The site on this Histone-like protein H-NS C-terminal domain-containing protein, from the Bacteroidota/Chlorobiota group, posed a mixed chemical problem. A long helix displayed leucines, isoleucines and a methionine among charged side chains, while a nearby loop and helical segment were rich in arginine. A binder had to cover nonpolar surface while accommodating the charges around it.

Target sequence: MSEIHDLIAEAQRMETERAELQRQLDSVKKKAQKELKKEIDRMCSVAGTSVEELYGVKLPSAPKKGRKSKAASGKKKTTRRRRALPDKYLVGGKGVDGRKARKMPEFDSVRVDGKIDDEKALAAKMINPVWLSTDSPVVKRFIKDYGVDPAKYSV

Starting minibinder, 89 residues: SVEEVERMIRREREMLEDMKDEIEKYVENISEELRRKLRRNLNRTERRLERMRRFLERFPEESEELMRRLDYLGRLINEIREILNMLIN

Folding the sequences together gives this model.
């Protein structure tokens, strides 16, 4: 009786700590997305394109054409910044991160009672080849741990 | 009750899965201080799972599936630890 009450009380106290950790992770995510946007804008500026042209949406932005020569000299670098991984899954042809994917009905149809093989089944069905091609220790460990053959997903 | 433990297990699974996906994606951006806080939280979580297991051992016929769920959560914690311990440069 008192043991279960202690477990419930501890779970409630840990809710506050987890909310704080989640807020700190959300801040990390926000900074990483902001840095990614800066990198995309810099690459578009160097190449003389816009985000719209790079992604195949052609909407000219009239006033920005005059700025690329200032930043495009190569004097100031593409810095080697730590980057978030790309979206781990594809759902309906669209990249979806893992947290969002786990909440989608397509994920539920692949789920195998939360066993470790869930990740292998998900990879076989929904993995994003761009994620698999990323040069990251996280991706290399996933391939090794779950026996995923990246060659089966490259085309 | 066993039902209360089942709800805690369900909540814990949701939170750990969310954490794993977020940590996996942003591990290169997570400071050492935040990594330490996350590891400490995982260690405390693991201790709570062990206490849940001991409670459920009093009700073995009602708890067989819940014991398998606890095993999954333990493996999930280990995977998150492996990600947090990676040296990303």
């Amino acid at each position: 009786m008192s043991e279960i009450h202690d477990l419930i009380a501890e779970a409630q106290r840990m809710e506050t700590e987890r909310a704080e950790l989640q807020r700190q992770l959300d801040s990390v995510k926000k900074k990483a997305q902001k840095e990614l946007k800066k990198e995309i804008d810099r690459m578009c500026s160097v190449a003389g394109t816009s985000v719209e042209e790079l992604y195949g949406v052609k909407l000219p932005s009239a006033p920005k054409k005059g700025r690329k020569s200032k930043a495009a000299s190569g004097k100031k670098k593409t810095t080697r910044r730590r980057r978030a991984l790309p979206d781990k899954y594809l759902v309906g042809g669209k990249g979806v991160d893992g947290r969002k994917a786990r909440k989608m009905p397509e994920f539920d149809s692949v789920r195998v009672d939360g066993k470790i093989d869930d990740e292998k089944a998900l990879a076989a069905k929904m993995i994003n080849p761009v994620w698999l091609s990323t040069d990251s220790p996280v991706v290399k460990r996933f391939i090794k741990d779950y026996g995923v053959d990246p060659a089966k997903y490259s085309v | 009750s066993v039902e209360e433990v089942e709800r805690m297990i369900r909540r814990e699974r949701e939170m750990l899965e969310d954490m794993k996906d977020e940590i996996e994606k942003y591990v290169e951006n997570i400071s050492e201080e935040l990594r330490r806080k996350l590891r400490r939280n995982l260690n405390r979580t693991e201790r709570r799972l062990e206490r849940m297991r001991r409670f459920l051992e009093r009700f073995p016929e009602e708890s067989e599936e819940l014991m398998r769920r606890l095993d999954y959560l333990g493996r999930l914690i280990n995977e998150i630890r492996e990600i947090l311990n990676m040296l990303i440069n």

The binder's first two helices lay along the target's long helix, with the first also reaching the basic regions and the third touching more C-terminal residues. All structures came from modelling, and each effect on binding was a prediction drawn from those structures, with nothing measured. Every variant was built on and compared with the baseline, the best design up to that point.

## Variant 1: E4D/E17P

Both replacements fell in binder helix 1, where E4 grazed target I4 and I8, and E17 lay against target R102 and paired with R111. Predicted affinity fell sharply. No reliable pose emerged, so contacts could not explain the loss, but proline lacks an amide hydrogen and may have disrupted the helix.

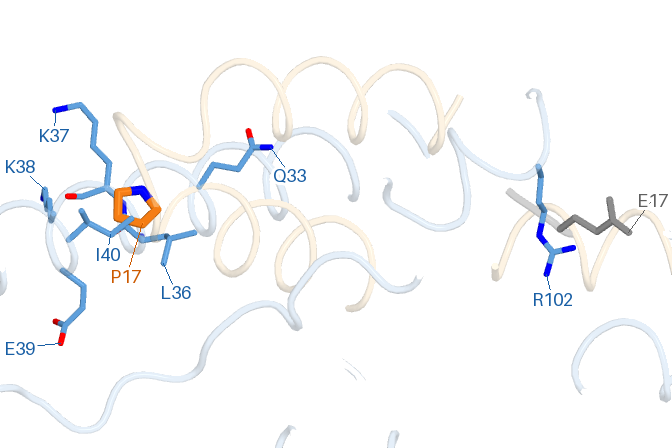
E17P overlaid on the earlier pose, with target R102 and nearby residues; in close-ups the old side chain is gray, the new one orange and target residues blue. In every panel, a dashed line is a polar contact in that particular model; some don't hold up in repeat predictions, and the text doesn't count them.

## Variant 2: N29F/M52I

Binder N29, at the end of helix 1, hydrogen-bonded to the backbone of target R82, while M52 in helix 2 touched target L7. Computed binding went up, and this became the baseline. I52 kept the L7 contact, and F29 reached target A32, E35, R82, R83 and A84. A ring bridging the target's helix and loop plausibly outweighed the lost hydrogen bond, although isoleucine may also have contributed.

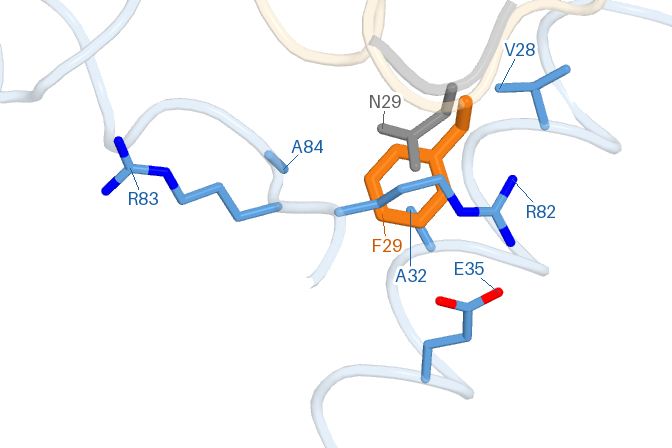
N29F with target A32, E35, R82, R83 and A84.

## Variant 3: E24D/R48L

Binder E24 paired with target K88 and touched V138; R48 lay across target E10, A11 and M14, close to the like charge of R18. Predicted affinity was essentially unchanged, and the baseline stayed. D24 retained only V138, while L48 retained E10 and A11. Relief of repulsion may have offset the lost contacts.

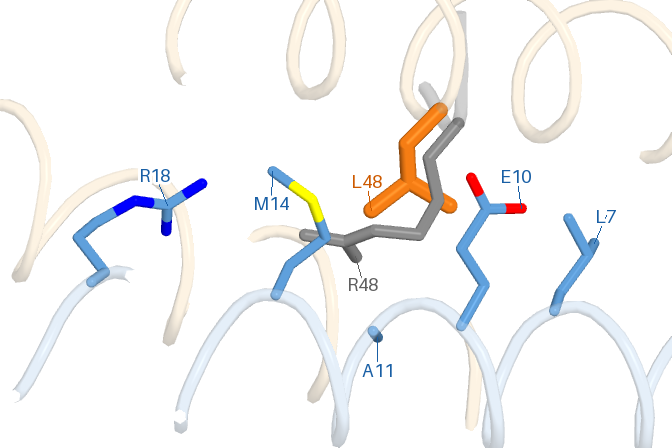
R48L with target E10, A11, M14 and R18.

## Variant 4: F29E/I52M

Glutamate replaced the binder ring spanning the target's helix and loop, and I52, against target L7, reverted to methionine. The pair was computed to be unfavorable. E29 touched only target A32 and R83, and M52 scarcely reached L7. Thinner packing was the likely cost, and the new acid formed no salt bridge with the nearby arginines.

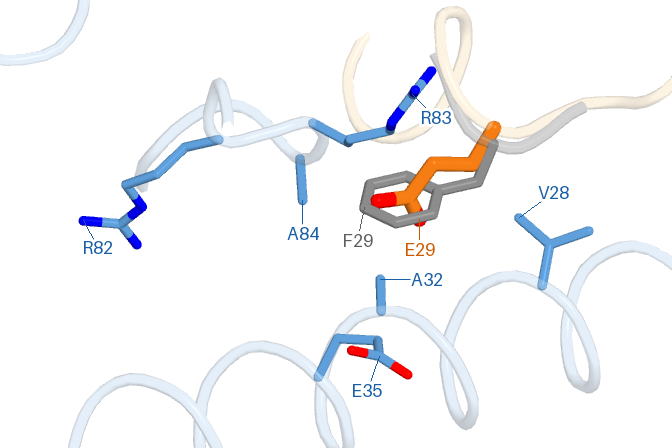
F29E with target A32, E35, R82 and R83.

## Variant 5: K25F/K37W

Binder K25 paired with target D87 and met L85 through both packing and a backbone hydrogen bond; K37 in helix 2 rested on target L21. Computed binding went down steeply. F25 kept the L85 interactions and added target A84, while W37 hydrogen-bonded to target E17 and touched E20 and L21. The added aromatic surface apparently could not repay the loss of the D87 salt bridge and of packing elsewhere.

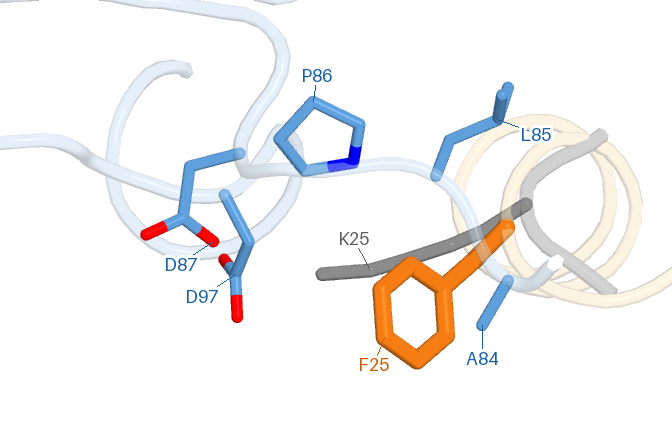
K25F with target A84, L85 and D87.

## Variant 6: E24R/R58K

This variant reversed the charge of binder E24, which contacted target K88 and V138, and conserved that of R58, the partner of target E3. It was computed to be strongly unfavorable. K58 kept its salt bridge, but R24 found no stable partner and the binder shifted, losing contacts with target R99 and R102. Since aspartate had been tolerated at position 24 without the K88 bridge, the added positive charge or bulk seemed the likelier problem.

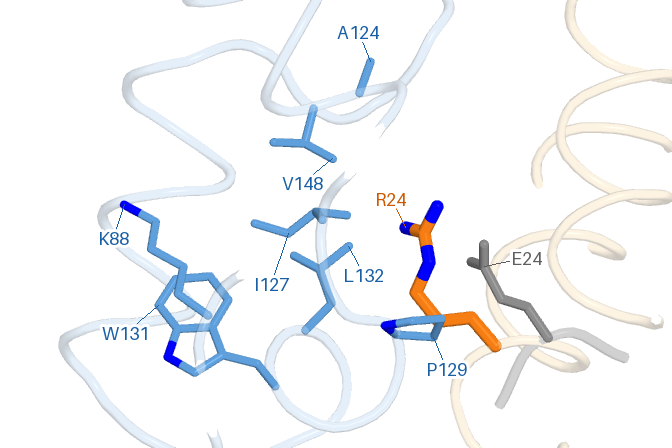
E24R with target K88, P129 and W131.

## Variant 7: E28N/R51D

Binder E28 leaned on target R82 and hydrogen-bonded to the backbone of R83, while R51 covered target L7 and paired with E10. Computed binding held about level, so neither replacement was kept. N28 preserved the hydrogen bond, whereas D51 only brushed target S2 and L7. The E10 bridge appeared dispensable, though a new one between binder D18 and target K103 may have compensated.

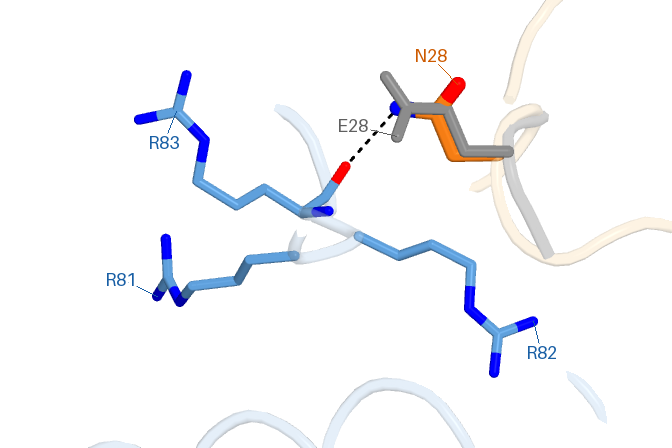
E28N with target R81, R82 and R83.

## Variant 8: R13E/N41F

In helix 1, binder R13 lay just within reach of target K115; in helix 2, N41 hydrogen-bonded to target R18 and touched L21. Predicted affinity rose, and both replacements joined the baseline. E13 formed a salt bridge with K115, and F41 spread over target M14, E17, R18 and L21. Either could account for the gain: the acid complemented a lysine, and the ring suited a patch of nonpolar residues and the aliphatic stems of charged ones.

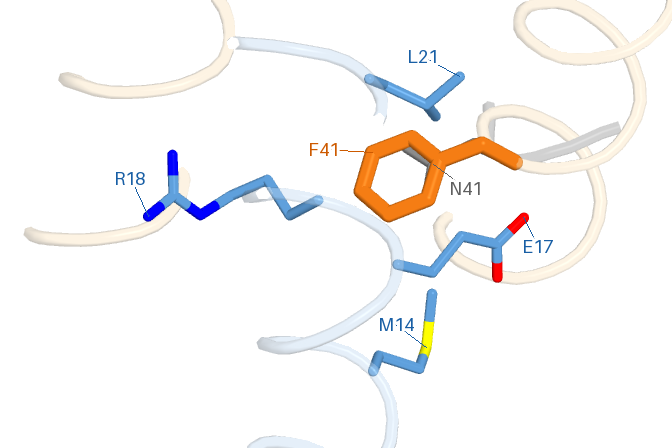
N41F with target M14, E17, R18 and L21.

## Variant 9: Y26H/F29K

Binder Y26 sat against target K29, A32 and A84, a turn from where F29 bridged the target's helix and loop. Replacing both brought a large fall in predicted affinity. H26 touched target V28 and K29, and the new lysine kept A32 and R82 while pairing with target E35. Neither reached A84, suggesting that a salt bridge was a poor substitute for aromatic packing across this junction.

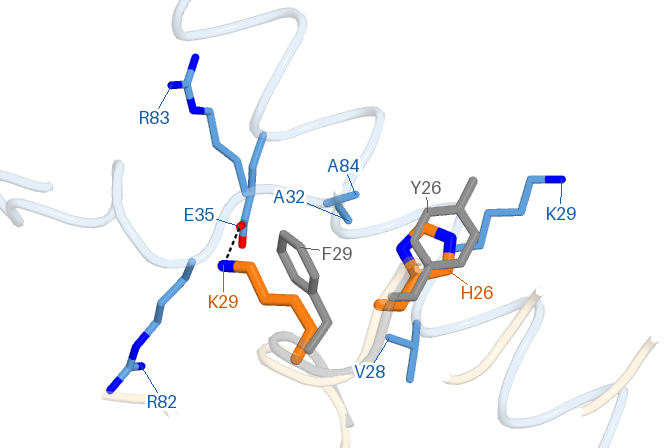
Y26H/F29K with target K29, A32, E35, R82 and A84.

## Variant 10: E22I/F29V

Binder E22 hydrogen-bonded to target Q22 and touched L25, though near the acidic D26; F29 contacted target A32, E35 and R82 through A84. With both made aliphatic, computed binding went down. I22 kept only L25, and V29 only R82 and R83. Valine was probably too short to span helix and loop, and losing the Q22 hydrogen bond may have added to the cost.

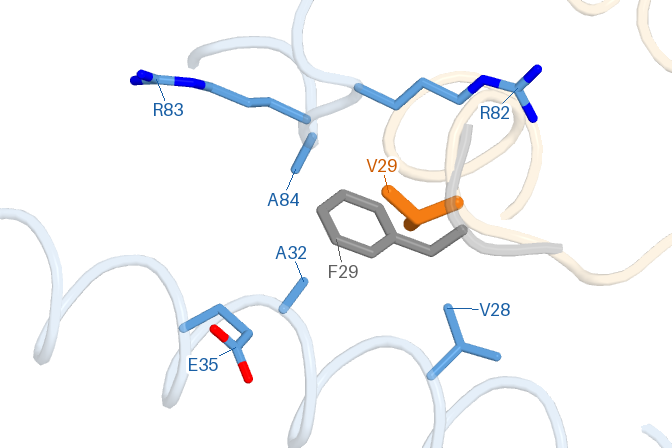
F29V with target A32, E35, R82 and R83.

## Variant 11: L38K/I88L

Binder L38 in helix 2 nestled against target L21 and L25, and I88, near the C terminus, touched target P137. Predicted affinity fell. K38 made only glancing contact with the leucines, and L88 had no persistent partner. A charge likely suited that nonpolar patch poorly, although the effect of losing P137 could not be separated out.

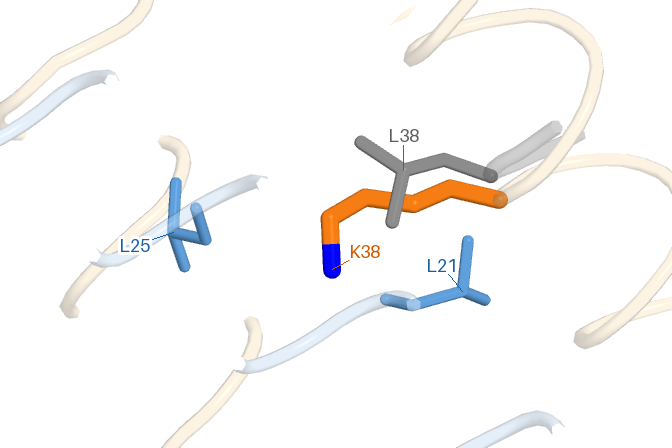
L38K with target L21 and L25.

## Variant 12: E28S/F55L

Smaller side chains replaced binder E28, which met target R82 and the R83 backbone, and F55, which covered target E3, I4 and L7. The combination was computed to be unfavorable. S28 kept the hydrogen bond, while L55 touched only I4. Asparagine at 28 had also given up R82 in a neutral variant, so suspicion fell more on the missing ring at 55.

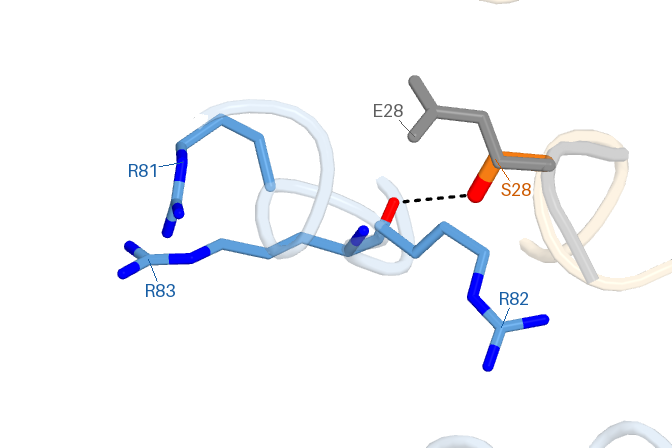
E28S with target R81, R82 and R83.

## Variant 13: Y26R/F29Y

Arginine replaced binder Y26, against target K29, A32 and A84, while the F29 ring between the target's helix and loop gained a hydroxyl. Computed binding went down by a wide margin. Y29 retained its predecessor's contacts except target R83. R26 hydrogen-bonded to the backbone of target L25, but left A32 and A84 and put its charge beside target K29. Repulsion and lost packing at 26 offered a plausible explanation, without clearing the hydroxyl of blame.

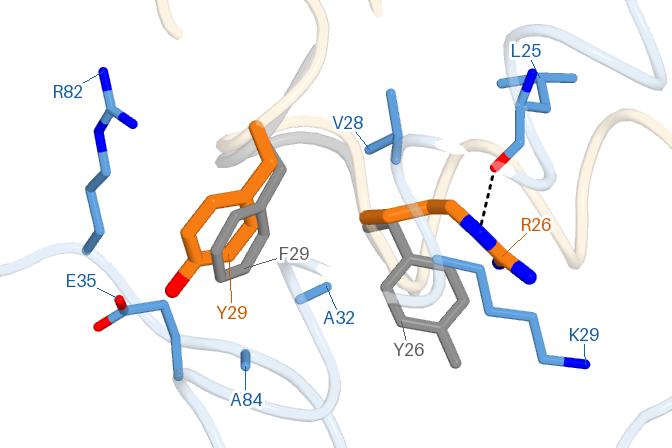
Y26R/F29Y with target L25, K29, A32, E35 and A84.

## Variant 14: K37S/R44Q

In helix 2, binder K37 now only skimmed target L21 and Q24, while R44 touched target M14 and paired with E17. Predicted affinity hardly moved, and the baseline was retained. S37 remained marginal, and Q44 kept M14 without the salt bridge. That ion pair probably contributed little, as is common where water competes for the charges.

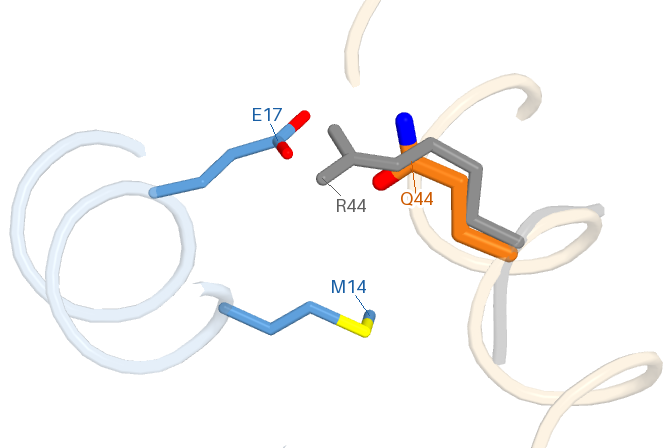
R44Q with target M14 and E17.

## Variant 15: K25Y/E28W

Aromatics replaced two binder residues along the target loop: K25, which engaged L85 and D87, and E28, which engaged R82 and R83. The result was computed to be highly unfavorable. Y25 merely touched L85, W28 made no lasting contact, and binder F29 lost target E35 and A84. The bulky rings seemed to unsettle this region, at the expense of the salt bridge and the hydrogen bonds to the loop backbone.

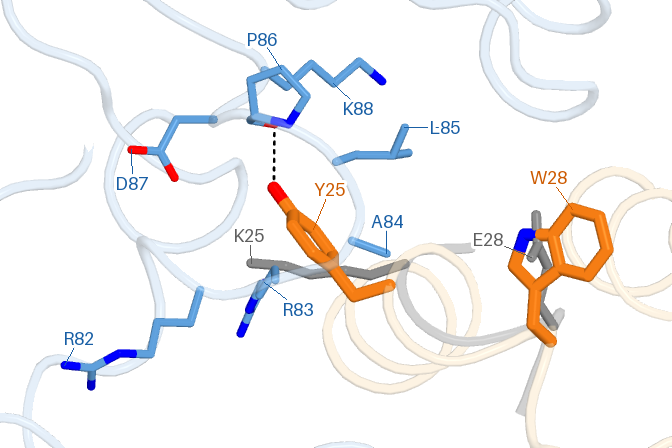
K25Y/E28W with target R82, R83, L85 and D87.

## What the target wanted

The best design was variant 8, carrying R13E/N29F/N41F/M52I, with predicted affinity far above that of the start and a confidently modelled interface.

Final sequence: SVEEVERMIRREEEMLEDMKDEIEKYVEFISEELRRKLRRFLNRTERRLERIRRFLERFPEESEELMRRLDYLGRLINEIREILNMLIN

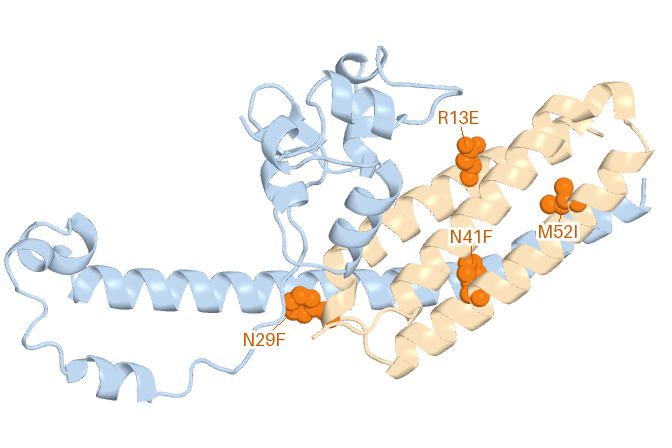
The final complex, with the target pale blue, the binder pale orange and the side chains that differ from the start as orange spheres.

The predictions favored nonpolar coverage of the target's long helix: binder F41 over M14 and L21, binder L38 against L21 and L25, and binder I52 and F55 around L7. Where that helix met the target's arginine-rich loop, they favored the binder's aromatic pair Y26 and F29. Along the loop itself, they preferred a lysine at binder position 25, paired with target D87, and a polar residue at 28 able to hydrogen-bond to the backbone. Binder acids E13, E17, D18 and D21 complemented target K115, R99 and R102, whereas the salt bridges from binder positions 44 and 51 appeared expendable.

Computed binding argued against proline within binder helix 1, positive charge at 24, 26 or 38, aromatics at 25 or 28, charged or small residues at 29, and a smaller side chain at 55. Because replacements always came in pairs, each of these single-position preferences remained an inference.